# Mutating a nanobody against a UPF0235 protein

The target was UPF0235 protein KGY41_05715 from Desulfovermiculus: MYKADQCIQPQSQGCQIRIWVQPGAKKTELAGLYQGCIKVRLKAPPVDNKANRELVAFLAHTLGLKPRHIRLTSGQNSRKKIFHIQMDAQPDVSSLRRALCP

The starting nanobody was: QVQLAESGGGLVQAGGSLRLSCAASGRTDSLFNMGWFRQAPGKERDFVAGINVIFGSTYYADSVKGRFTITRDNYKNTLYLQMDSLKPEDTAVYYCKGRESDGSSFSYKGVWGQGTLVTVSS

Residues are numbered sequentially along each chain, not by an antibody scheme. All structures and binding effects here were computed, not measured.

In the starting model, the nanobody's CDR1 loop lay against target Leu63, Gly64 and Arg98. CDR2 covered a largely hydrophobic patch including target Leu65, Ile85, Met87 and Leu96. CDR3 paired with the backbone of target Thr28 and Leu30 and rested on the helix bearing Phe58 and His61. Each mutant was made from the working design, the best sequence up to that point.

## I54F+S101Y

The mutant I54F+S101Y was expected to bind about as well as the start, which remained the working design. Binder Phe54 kept isoleucine's contacts with target Leu63, Ser95, Leu96 and Asp92, and also reached Ala99. In CDR3, Tyr101 met target Leu30 and Tyr108 gained a hydrogen bond to the target's Thr62 backbone. These added contacts brought no evident benefit.

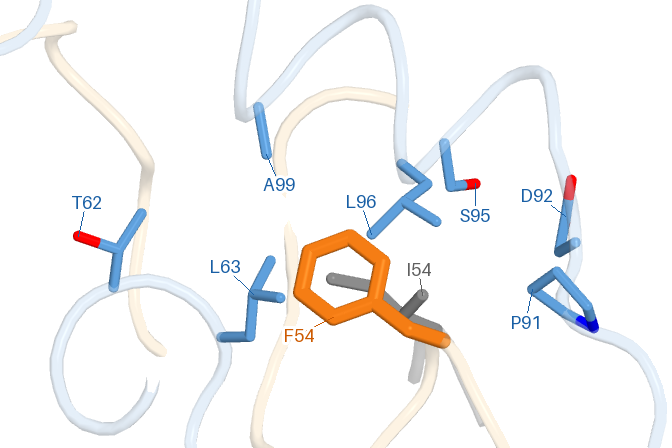
I54F beside target Leu63, Ser95, Leu96 and Ala99, with the old side chain gray, the new one orange and target residues blue. Each close-up shows one of several predicted models, with close polar atoms joined by dashes; a bond that most other predictions lack is treated as absent in the text.

## F32M

F32M was expected to be a stronger binder and became the working design. In CDR1, phenylalanine had touched target Leu63 and Gly64, whereas methionine touched Leu63 and Ala99. Binder Asn33 now rested on target Gly64 and hydrogen-bonded to its backbone, and binder Phe55 reached target Gly14. The flexible methionine may have fitted between the two helices while leaving room for its neighbor.

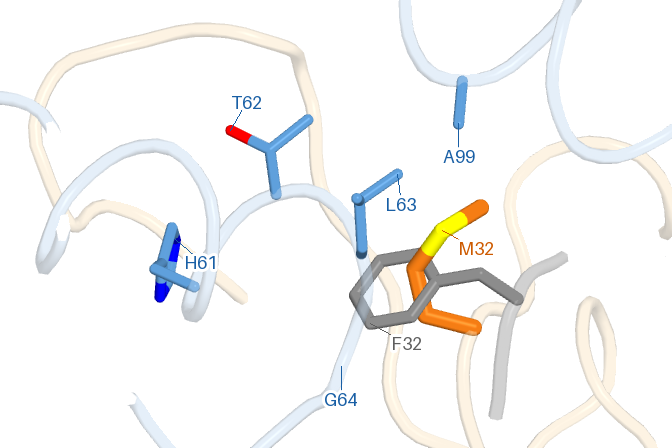
F32M beside target Leu63, Gly64 and Ala99.

## M32S+F106V

M32S+F106V was expected to be a much weaker binder and was discarded. Binder Met32 had contacted target Leu63 and Ala99, and binder Phe106 had covered target Ala57, Phe58 and His61. The mutant could not be placed reliably. Both mutations removed hydrophobic surface, but their effects could not be separated.

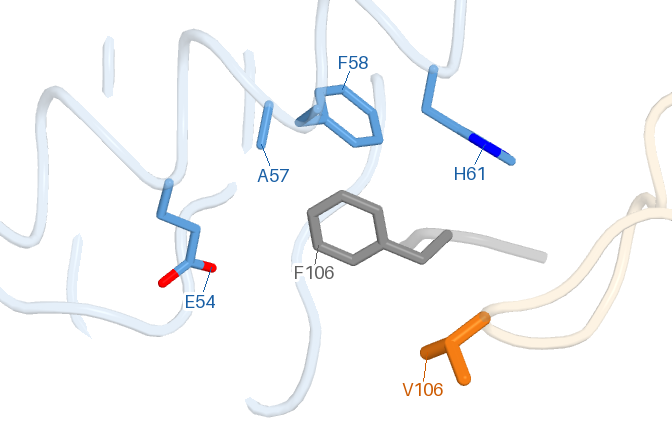
F106V laid onto the earlier design's pose, near target Ala57, Phe58 and His61.

## S105Y

S105Y left predicted binding about the same and was not kept. Binder residue 105 traded contacts with target Lys27 and Thr28 for Phe58 and His61. Its hydrogen bond to target Thr28 survived, plausibly because it involved only backbone atoms.

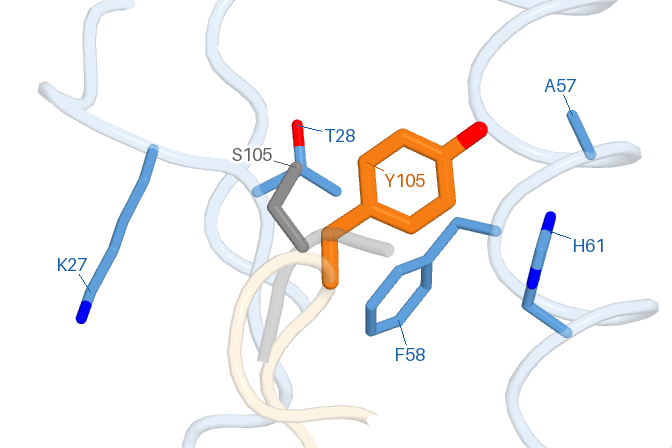
S105Y among target Lys27, Thr28, Phe58 and His61.

## S104T

With S104T, the nanobody was expected to be neither stronger nor weaker, so serine stayed. Both side chains only grazed target Lys27, Thr28 and Glu29, suggesting little for an added methyl group to bury against. Binder Met32 lost its contact with target Leu63.

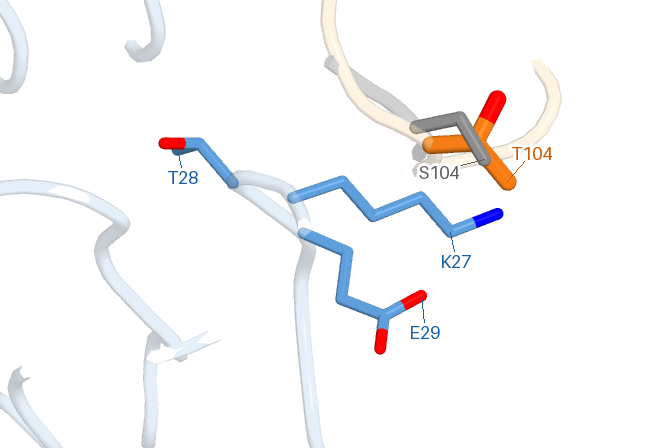
S104T near target Lys27, Thr28 and Glu29.

## R99K

R99K was expected to be a comparable binder and was not adopted. Binder Arg99 had hydrogen-bonded to the backbone of target His61, while the shorter lysine found no stable partner. Binder Met32 again left target Leu63. Neither contact appeared essential here.

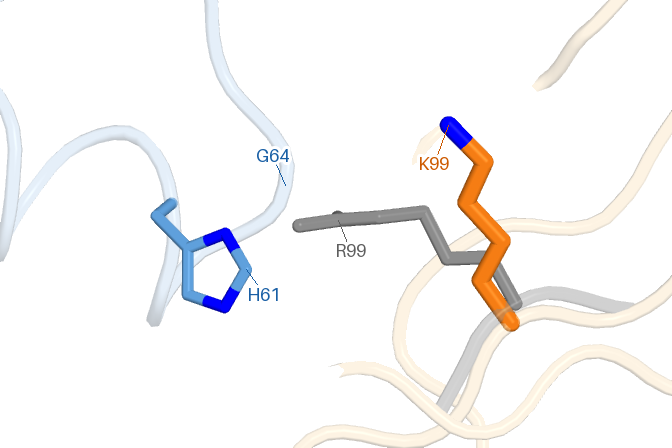
R99K near target His61 and Gly64.

## F55P+Y108R

A much weaker binder was expected from F55P+Y108R, and it was dropped. Binder Phe55 had filled the patch around target Leu65, Ile85, Met87 and Pro91, and binder Tyr108 had leaned on target His61. No dependable arrangement emerged for the mutant. Proline may have emptied the patch and bent CDR2, although the arginine could have contributed.

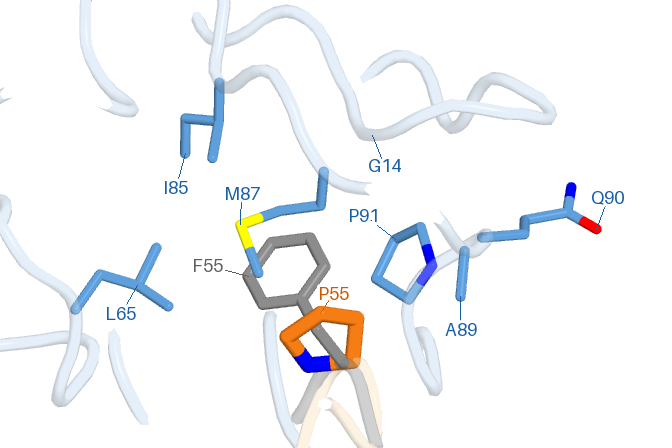
F55P laid onto the earlier design's pose, near target Leu65, Ile85, Met87 and Pro91.

## R99L+G103Y

R99L+G103Y was expected to be a far weaker binder and was set aside. Binder Arg99 and Gly103 had hydrogen-bonded to the backbones of target His61 and Leu30, respectively, but the mutant's position was uncertain. Leucine's side chain cannot donate a hydrogen bond, and tyrosine may have crowded the backbone pairing.

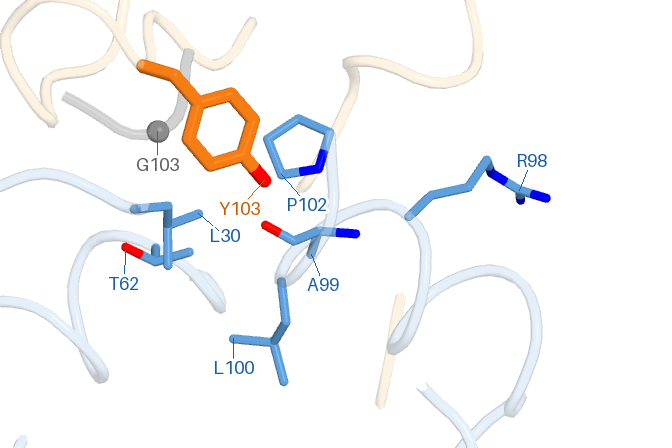
G103Y laid onto the earlier design's pose, near target Leu30, Thr62 and Ala99.

## Y108L

Predicted binding was essentially unchanged by Y108L, which was not retained. Binder Tyr108 had rested against target His61, whereas leucine only brushed it. The aromatic contact therefore seemed dispensable.

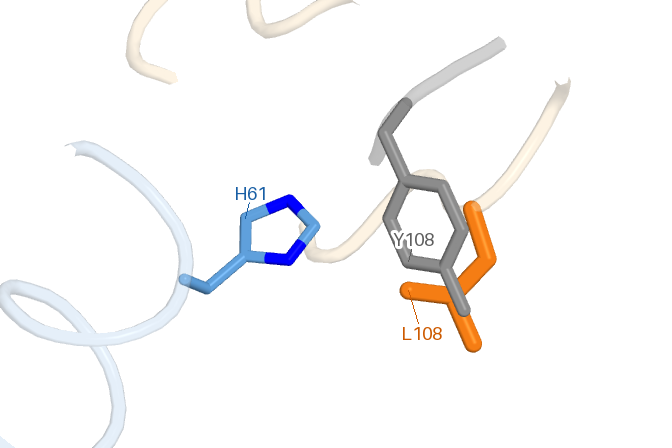
Y108L beside target His61.

## S104L+F106S

S104L+F106S was expected to bind about as well as the working design and did not replace it. Binder Leu104 settled against target Glu29, which serine had only skimmed, while binder Ser106 gave up the ring's contacts with target Ala57, Phe58 and His61. Either the leucine compensated, or the ring mattered less in this design than its contacts suggested.

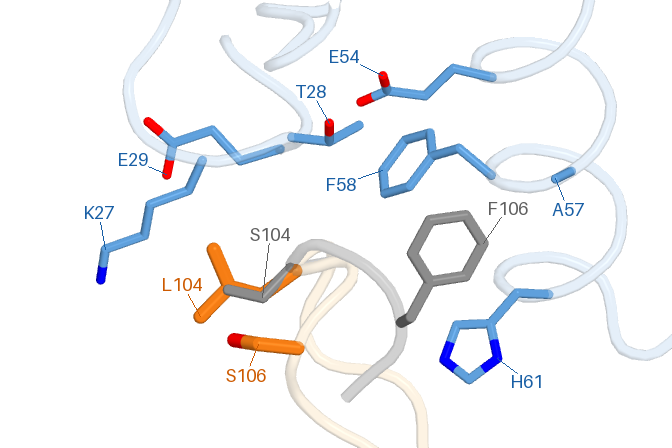
S104L+F106S near target Glu29, Ala57, Phe58 and His61.

## M32L+N33T

A binder of similar strength was expected from M32L+N33T, so the working design stood. Binder Leu32 kept target Leu63 and exchanged Ala99 for Thr62 and Gly64. Binder Thr33 still touched target Gly64 but lacked asparagine's hydrogen bond. Another nonaromatic, hydrophobic residue thus seemed acceptable at position 32, at least in this pair.

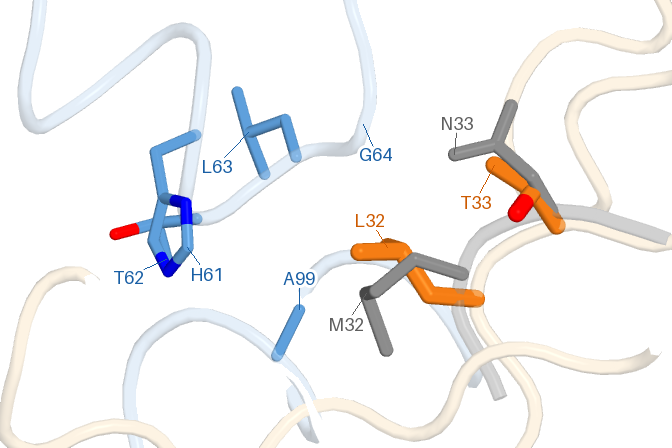
M32L+N33T beside target Thr62, Leu63, Gly64 and Ala99.

## S105K+S107G

S105K+S107G was expected to be a weaker binder and was rejected. Binder Lys105 kept the backbone bond to target Thr28, left Lys27, reached Phe58 and bonded to His61. Binder Gly107 lost serine's backbone hydrogen bond to that histidine, and binder Phe55 lost target Gly14. Glycine may have loosened CDR3, but neither mutation was tested alone.

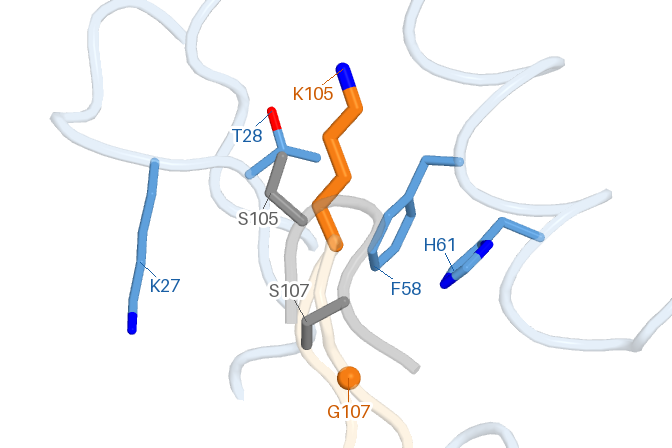
S105K+S107G near target Lys27, Thr28, Phe58 and His61.

## N52R+S104R

N52R+S104R was expected to be a much stronger binder, and both mutations joined F32M in the working design. Binder Asn52 had hydrogen-bonded to the backbones of target Leu63 and Gly64. Arginine instead lay against target Leu65, His69 and Met87, despite the like charge of nearby Arg68. Binder Arg104 stayed peripheral, as serine had.

Elsewhere, binder Arg99 settled onto target His61, while binder Asp29, Ser105 and Tyr108 lost interactions with target Arg98, Thr28 and His61, respectively. The long reach of Arg52 over a hydrophobic patch offered a plausible explanation, but the gain could be assigned only to the pair.

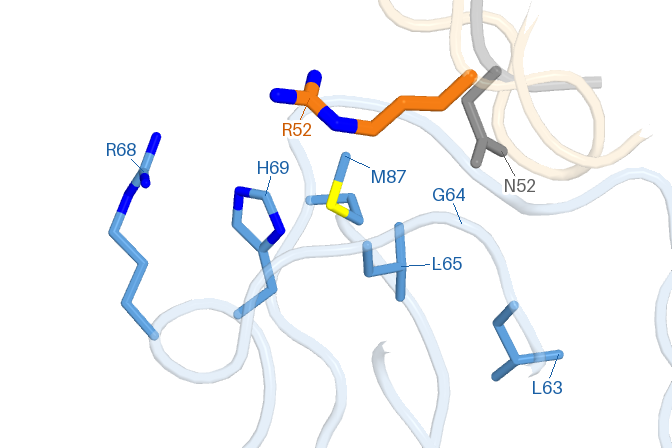
N52R among target Leu65, Arg68, His69 and Met87.

## G103T

G103T was expected to make a far weaker binder, so glycine stayed. Binder Gly103 had paired with the backbone of target Leu30, and the mutant yielded no trustworthy complex. As with tyrosine earlier, a side chain here may have blocked close approach or disfavored the loop's shape.

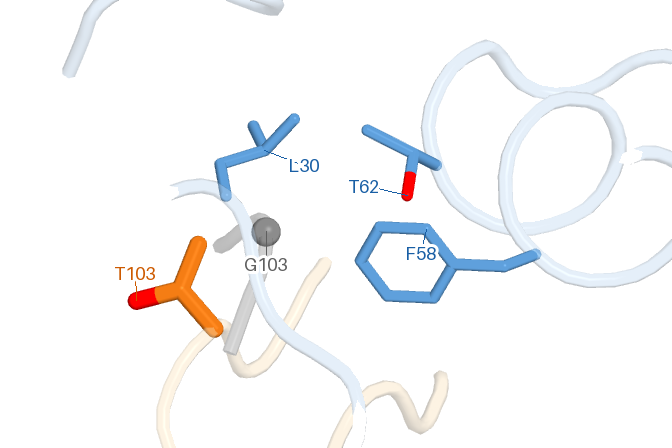
G103T laid onto the earlier design's pose, near target Leu30, Phe58 and Thr62.

## M32F+F106Y

The mutant M32F+F106Y was expected to be a much weaker binder and was discarded. Binder Met32 had bridged target Leu63 and Ala99, and binder Phe106 had touched target Thr28, Glu54, Ala57, Phe58 and His61. The new contacts could not be modelled with confidence, leaving either mutation as a possible cause.

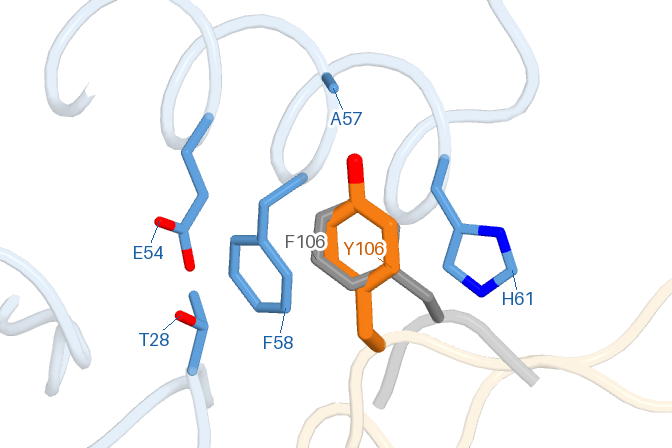
F106Y near target Thr28, Glu54, Phe58 and His61.

## G103T+F106Y

From G103T+F106Y, a far weaker binder was expected, and it was not kept. The pair altered CDR3 where it had met target Leu30 and the His61 helix, and no reliable placement resulted. G103T had been damaging alone, so this revealed little about the tyrosine.

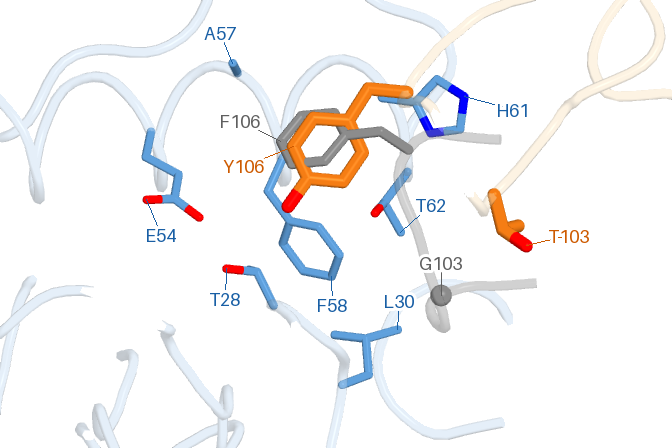
G103T+F106Y near target Leu30, Glu54, Phe58 and His61.

## F106Y

F106Y alone was expected to be a much weaker binder, and phenylalanine stayed. One added hydroxyl group left the nanobody without a dependable position. The ring's site between target Thr28 and the His61 helix may have lacked room for it. Crowding would fit the earlier tolerance of the smaller serine, though that was in a different design.

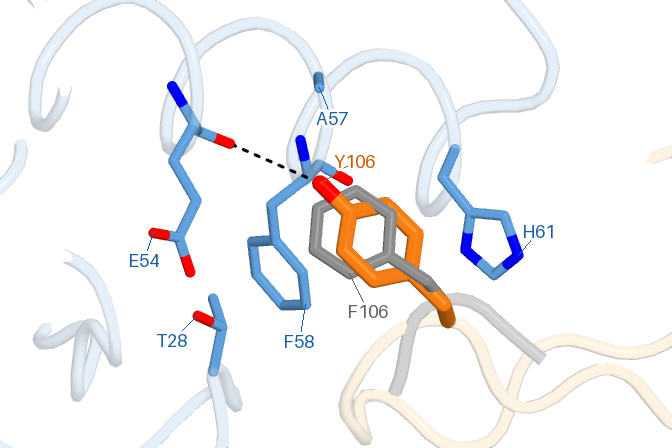
F106Y beside target Thr28, Ala57, Phe58 and His61.

## D29S+M32F

D29S+M32F was expected to be a far weaker binder and was rejected. Binder Ser29 reached target Arg98, where aspartate had lacked stable contact, and binder Phe32 exchanged target Ala99 for Gly64. Binder Asn33 no longer rested on that glycine, and binder Arg52 left target Leu65 and Arg68. New hydrogen bonds from binder Asn74 and Tyr108 to target Asp92 and His61 did not compensate. The ring may have displaced its neighbors, consistent with the F32M result, but D29S was never isolated.

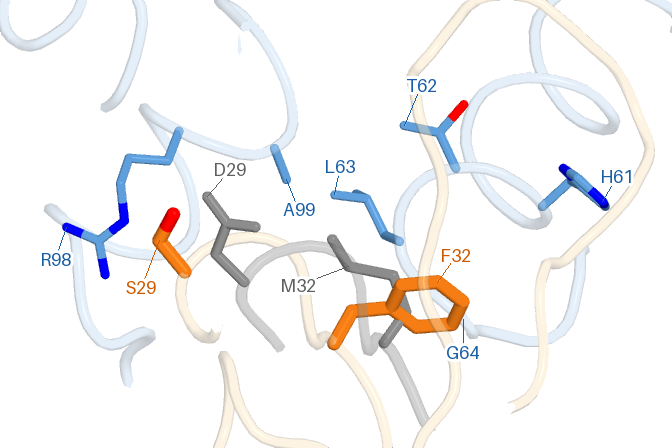
D29S+M32F near target Leu63, Gly64, Arg98 and Ala99.

## The final design: F32M+N52R+S104R

The best design overall was: QVQLAESGGGLVQAGGSLRLSCAASGRTDSLMNMGWFRQAPGKERDFVAGIRVIFGSTYYADSVKGRFTITRDNYKNTLYLQMDSLKPEDTAVYYCKGRESDGRSFSYKGVWGQGTLVTVSS

It was expected to be a much stronger binder than the start, although its modelled interface was only moderately confident.

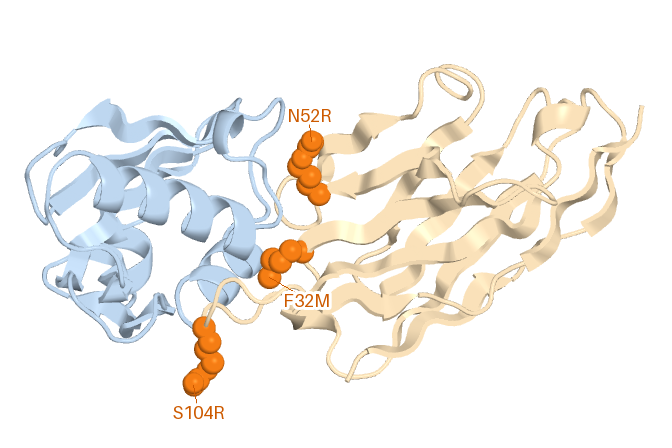
The final complex, with the target pale blue, the binder pale orange and the side chains changed by F32M+N52R+S104R as orange spheres.

## What the target favored

The predictions favored a nonaromatic, hydrophobic side chain such as methionine at binder position 32, beside target Leu63. They also favored arginines at binder positions 52 and 104 together, with Arg52 joining the hydrophobic Ile54 and Phe55 over the patch around target Leu65, Met87 and Pro91. In CDR3, they favored Gly103 against the backbone of target Leu30 and, in the final design, Phe106 on the His61 helix.

The clearest binder changes to avoid were a side chain at 103 and tyrosine at 106, followed by phenylalanine at 32. Proline at 55 was also suspect, though tested only in a pair. Single mutations at binder positions 99, 104, 105 and 108 made little predicted difference, and extra contacts alone did not ensure stronger predicted binding.